Scientist: This site on a HEAT repeat-containing protein from Desulfomicrobium mixes exposed tryptophans with acidic and basic side chains. How does a minibinder cover the rings while satisfying the charges around them?

The target sequence is MNAEESGLAEIPALMAMLAHKDGLIRKKGREGLEALGKPAVAPLCAALLTAKDHHVRWAAAKALGTLRDPDSAPALVDALEDRNSDVTWLAAVALENLGQEAWRPLLQALIDRGVESVALREGAHHVFSKQKAPEFDDLLDTIREALEFGELTETGGIAASEMLKRLRDKAASR

The starting binder is MSKSMRKSDVIQFVRTINRYLEKGDKDELPDFFSGDPSLEEIRAALVELKAEGDPEVSDKDIDTAIAAMDELIALAAAQ

The predicted pose of the binder on its target:
């Protein structure tokens, strides 16, 4: 059995540790999943979206932030609306760490439900507050201002749509 | 507040730190922080919050959070 096959066999046990009552055991499980890398991403995303226990969602968001795999972005965007504020914070940090790789699902979520969701607007403000991309500087300034005080102004919605269009145009020309 | 943190985020740090200390989850508290903002940046924002005051958090809870940040900063420097 090679190292990858051994690591895959360990995932169920490591995931179970995330629900342990002892915080040190939860930490060991999370660090073990982080050490496995890419194979842990899909299980962690599933746990972030579906786990009943907020300790499990907490550990998943933290681990995904460490792993920095763009495949986690949709799950992390959904986690901005977690009812546990520690989970929403860790999800925002994880999305910030992904940088531009997180923008498409985040901007789409803002367009789709940003007016209705205070939590999503606050998370998006966190993520965009430190983003830097010269070809988006004007739009980034606009979206930060539009999300100020936890709101989404009309100009913010237009900026989000324009950023998403520009991202799509970049992807199509590659 | 600093460019990197909203006042509501700083208030949330006060609440989170106090909750971790009260619930005995102290061992996980260092892992909650990502390094950006840095522990020092968080501490500075807590000092600013205390100077401004806010009805949502007590001075006692802000002081507790500042002391916790001092301990974490000292631990990080010793490593």

Colleague: It needs nonpolar surface and polar partners in the right places. All structures and binding effects here are computed predictions, not laboratory measurements. Initially, the binder's Phe13 and Phe32 lie against target Trp89, while its Thr16, Arg19 and Tyr20 gather around target Asp86.

Scientist: The first candidate puts Arg6Pro and Thr16Leu into the binder. What happens?

Colleague: Computed binding goes down sharply. Loop residue Arg6 hydrogen-bonds to and rests against target His125, and Thr16, in the first helix, hydrogen-bonds to target Asp86. Neither new side chain can make such bonds, and the binder has no reliable placement. Their separate effects are unresolved.

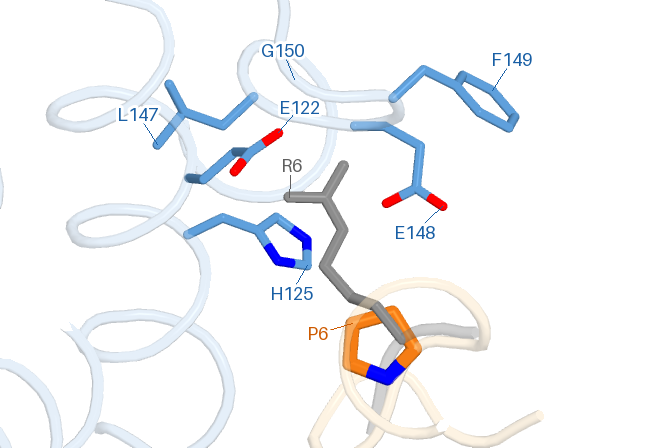
Arg6Pro is overlaid on the earlier pose near target Glu122 and His125, with the old side chain gray, the new one orange and target residues blue. Only one of the repeated predictions is pictured each time, with dashes for its possible hydrogen bonds; a bond that most other predictions lack is treated as absent in the text.

Scientist: What about Arg6Ser alone?

Colleague: It is predicted to be deleterious, and the docking becomes uncertain. Serine is probably too short to reproduce arginine's contacts with target His125.

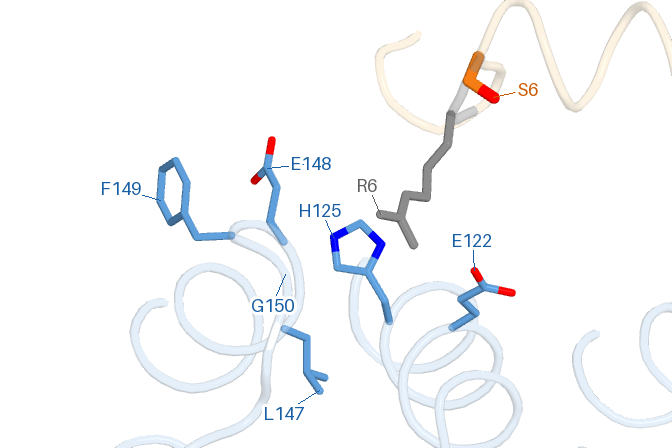
Arg6Ser is shown with target Glu122, His125 and Glu148.

Scientist: And Ser34Thr, in the loop after the second helix?

Colleague: That is inferior by the score. Ser34 only grazes target Val93, so the contacts don't explain why threonine leaves the pose unsettled.

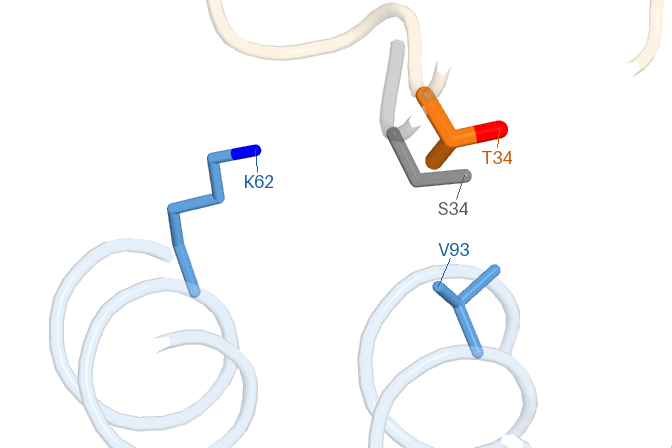
Ser34Thr appears beside target Lys62 and Val93.

Scientist: How do Ser4Ala and Phe33Tyr fare together?

Colleague: They are predicted to destabilize the complex greatly. Loop residue Ser4 skims target Ser129 and Lys130, and Phe33, in the second helix, hardly reaches target Lys62. Such faint contacts don't account for losing a dependable pose.

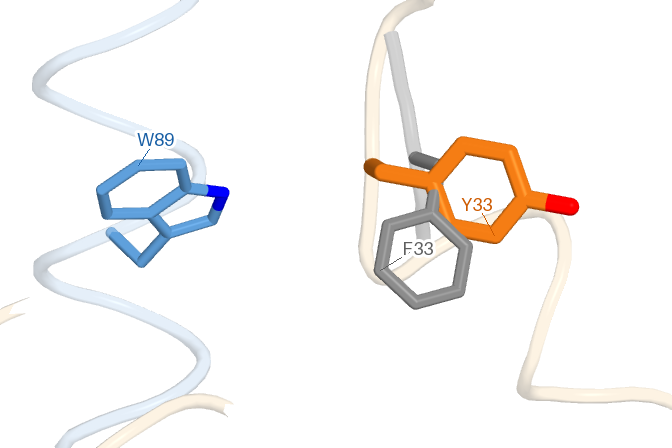
Phe33Tyr is laid onto the earlier pose near target Trp89.

Scientist: Suppose Arg6Pro comes with Asp25Arg and Ser34Gln.

Colleague: The candidate is predicted to be very harmful, with no clear binding geometry. Besides removing Arg6, it turns loop residue Asp25, a salt-bridge partner of target Arg26, into a like charge. Either could matter, as could the change at marginal Ser34.

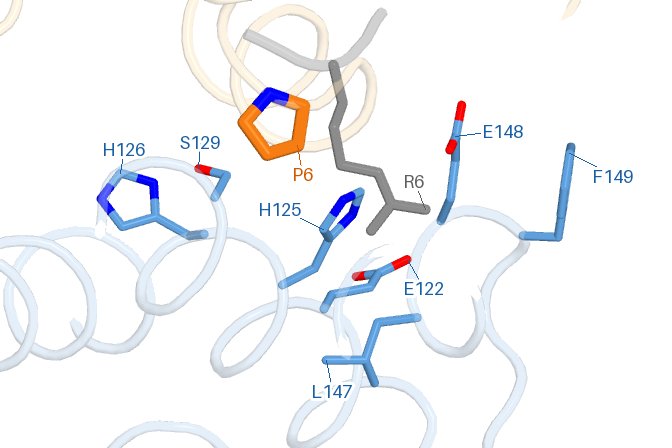
Arg6Pro is drawn with target Glu122, His125 and His126.

Scientist: What of Phe13Tyr, Glu28Gly and Asp31His?

Colleague: Computed binding falls steeply, and no pose is trustworthy. Phe13, in the first helix, lies on target Trp89. From the second helix, Glu28 pairs with target Arg26, and Asp31 with target Lys27 and Arg30. Removing both acids from that basic patch is plausibly costly, though the ring changes too.

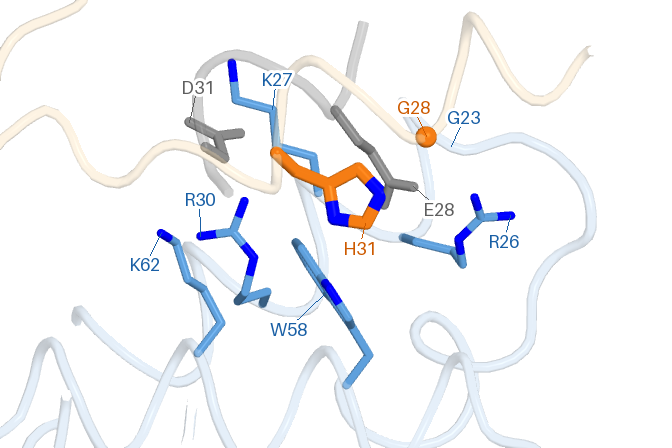
Asp31His and Glu28Gly are shown with target Arg26, Lys27 and Arg30.

Scientist: And Asp27Pro?

Colleague: It is far inferior by the score. Asp27 sits in the second helix against target Leu24. Proline lacks a backbone amide hydrogen and restricts geometry, so it might disturb that helix, but the variant's placement is too uncertain to tell.

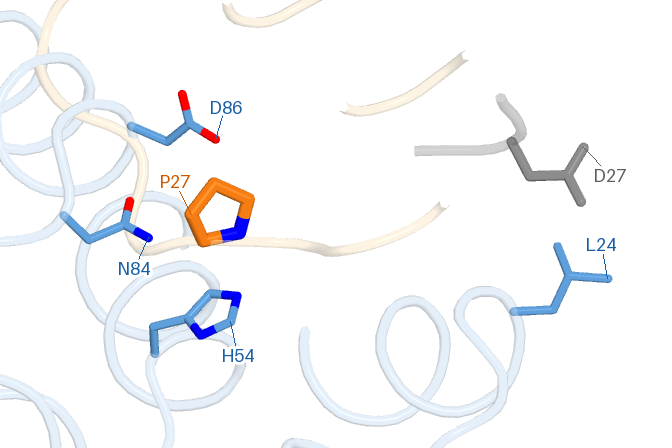
Asp27Pro is overlaid on the earlier pose near target Leu24 and His54.

Scientist: What do Gln12Asn, Glu28Arg and Phe33Tyr do?

Colleague: They are predicted to be strongly deleterious, leaving the binding mode undefined. Shortening Gln12 in the first helix may break its hydrogen bond to target Ser85, and Arg28 could repel target Arg26. With Tyr33 present too, the cause can't be assigned.

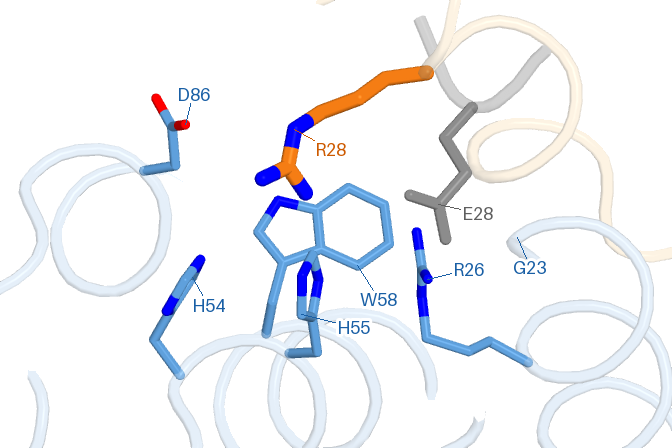
Glu28Arg appears with target Gly23, Arg26 and Trp58.

Scientist: How about Phe13Asn with Phe33His?

Colleague: Computed binding drops a long way, without a credible pose. Asparagine cannot supply the broad face that Phe13 offers target Trp89. Phe33 contributes little contact, though it might support the binder's own fold.

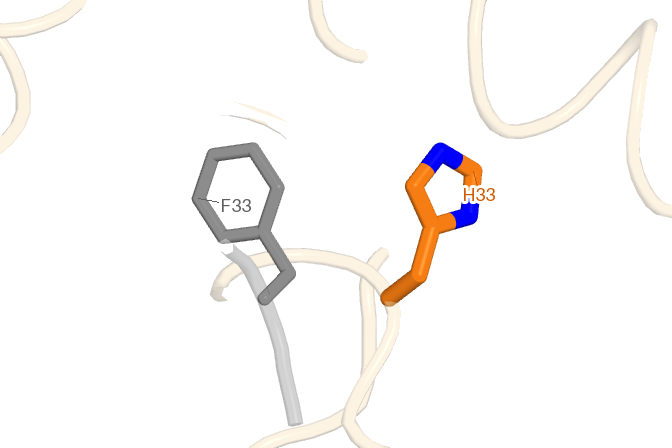
Phe33His is laid onto the earlier pose, with no target residue close enough to draw.

Scientist: And Arg6Asn with Phe33Glu?

Colleague: The pair is predicted to destabilize the complex severely, and its arrangement is unclear. Asparagine lacks arginine's reach toward target His125, while glutamate puts charge in place of a hydrophobic ring. Either or both may be responsible.

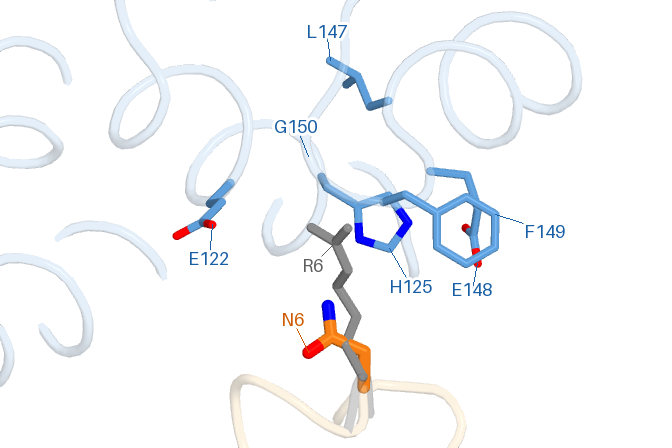
Arg6Asn is overlaid on the earlier pose near target Glu122 and His125.

Scientist: What happens with Arg19Met and Ser34Ala?

Colleague: They are predicted to be very harmful, with no secure placement. Uncharged methionine cannot keep the salt bridge from Arg19, in the first helix, to target Asp86. That seems likelier to matter than Ser34's glancing contact, but neither is isolated.

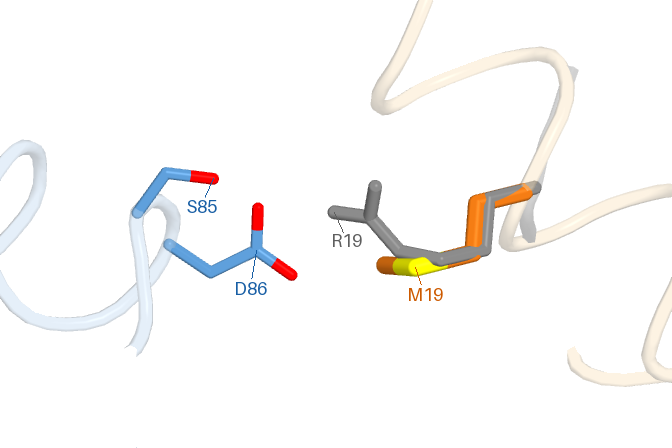
Arg19Met is laid onto the earlier pose beside target Ser85 and Asp86.

Scientist: And Phe13Tyr by itself?

Colleague: Computed binding goes down sharply, and the pose is again unreliable. Only a hydroxyl is added to the ring meeting target Trp89, suggesting that this spot tolerates polar groups poorly. This substitution could alone explain the earlier result with Glu28Gly and Asp31His.

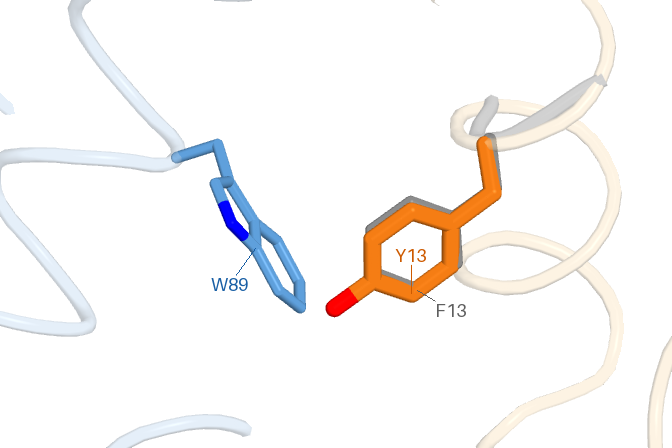
Phe13Tyr is overlaid on the earlier pose next to target Trp89.

Scientist: What does Arg6Glu give?

Colleague: It is inferior by the score and docks ambiguously, so the starting design remains the current lead. Glutamate replaces the partner of target His125 and brings negative charge near target Glu122 and Glu148. Since neutral serine also loses ground, the missing arginine probably matters more than repulsion.

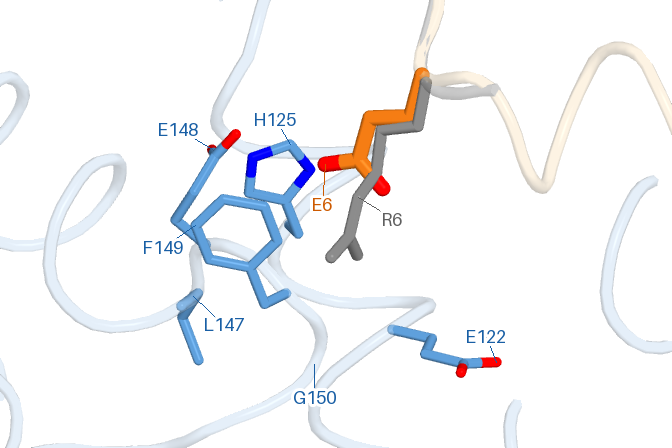
Arg6Glu is laid onto the earlier pose near target Glu122, His125 and Glu148.

Scientist: How does Ser38His fare?

Colleague: It is predicted to be highly beneficial and becomes the current lead. Loop residue Ser38 has no consistent target contact, whereas histidine hydrogen-bonds to target Glu96 and lies against it and Lys130. A larger polar ring apparently bridges that gap. The pose also shifts: binder Tyr20 gains a hydrogen bond to target Asp86 and binder Ser34 one to target Lys62, while binder Asp25 and Asp27 lose their contacts with target Arg26 and Leu24.

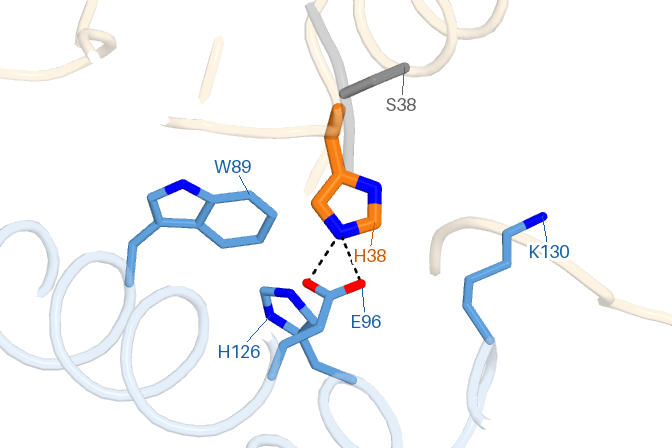
Ser38His is shown with target Trp89, Glu96, His126 and Lys130, the old binder laid onto the new pose.

Scientist: On that background, what about Glu41Asn?

Colleague: It is predicted to be neutral and is not kept. Either side chain, in the third helix, merely brushes target Lys130, so there seems little to lose in this pose.

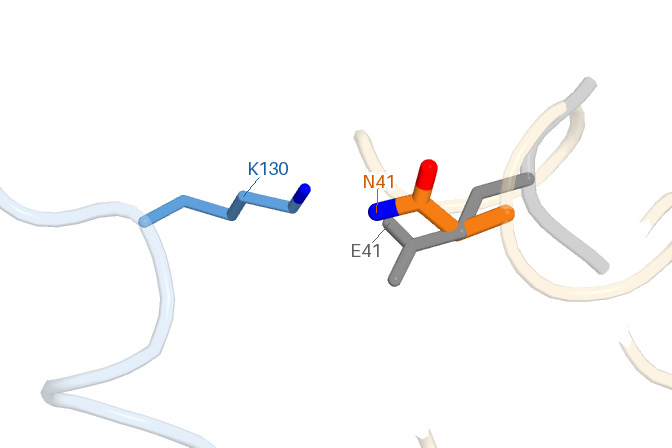
Glu41Asn appears beside target Lys130.

Scientist: And Asp9Trp with Ser34Glu?

Colleague: Computed binding goes up, making this the current lead. Asp9, in the first helix, has no lasting contact, but tryptophan settles against target Thr88 and Trp89, plausibly burying more surface. Glu34 keeps the backbone hydrogen bond to target Lys62 while losing serine's other one. Binder Ser8 also gains a hydrogen bond to target Glu122. The new ring is an appealing explanation, but the credit belongs to the pair.

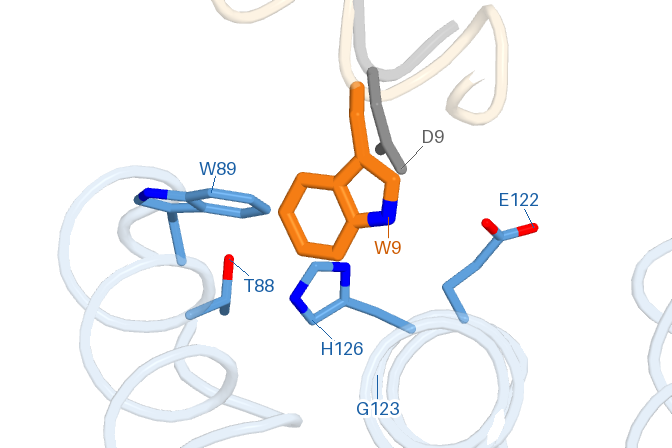
Asp9Trp is drawn with target Thr88, Trp89 and His126.

Scientist: What about Thr16Leu, Pro30Ile and Pro37Lys?

Colleague: Together they are predicted to be helpful, and all are kept. Leu16 trades a hydrogen bond for packing against target Asp86, so it is tolerated here despite its earlier showing alongside Arg6Pro. Position 30, in the second helix, makes no regular contact either way. Pro37 grazes target Val93, Glu96 and Asn97, whereas Lys37 sits near the like charge of target Arg68. Elsewhere, binder Met5 meets target Trp89 and His38 meets target Val93, while Asp31 loses its salt bridge to target Lys27. These mixed changes don't clearly explain the gain.

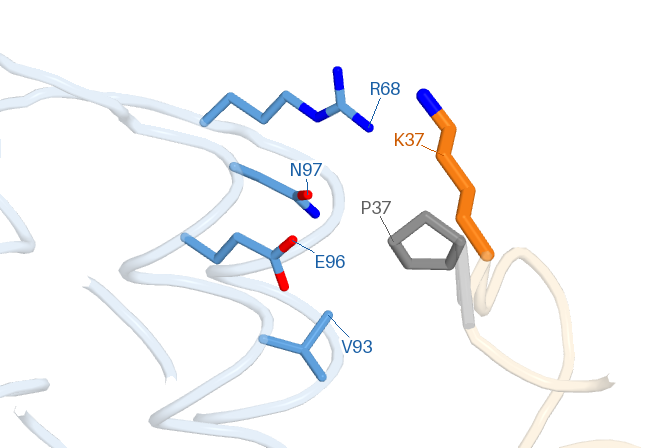
Pro37Lys is shown with target Arg68, Val93, Glu96 and Asn97.

Scientist: Which design is best overall?

Colleague: That last candidate, carrying Asp9Trp, Thr16Leu, Pro30Ile, Ser34Glu, Pro37Lys and Ser38His. It is far superior to the start by the score, with a confidently predicted interface.

Its sequence is MSKSMRKSWVIQFVRLINRYLEKGDKDELIDFFEGDKHLEEIRAALVELKAEGDPEVSDKDIDTAIAAMDELIALAAAQ

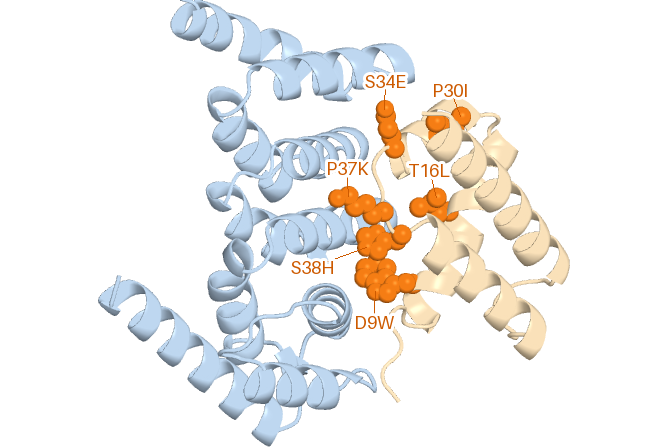
The final complex shows the target in pale blue and the binder in pale orange, with side chains that differ from the start as orange spheres.

Scientist: So what does this target want from a binder?

Colleague: The predictions favor rings around target Trp89: binder Phe13, Phe32, Trp9 and His38, the last also hydrogen-bonding to target Glu96. Single substitutions give the clearest support to Phe13, His38 and Arg6, whose long, positive side chain ends up against target His125 and paired with Glu122.

Around that center, the favored design offers Gln12 to target Ser85, Arg19 and Tyr20 to target Asp86, and acidic Glu28 and Asp31 to target Arg26 and Arg30, though none is tested alone. The predictions argue against a polar group at binder position 13, replacing Arg6, proline at 27 and threonine at 34. Phe33 is also safer kept, although it only ever changes alongside other residues.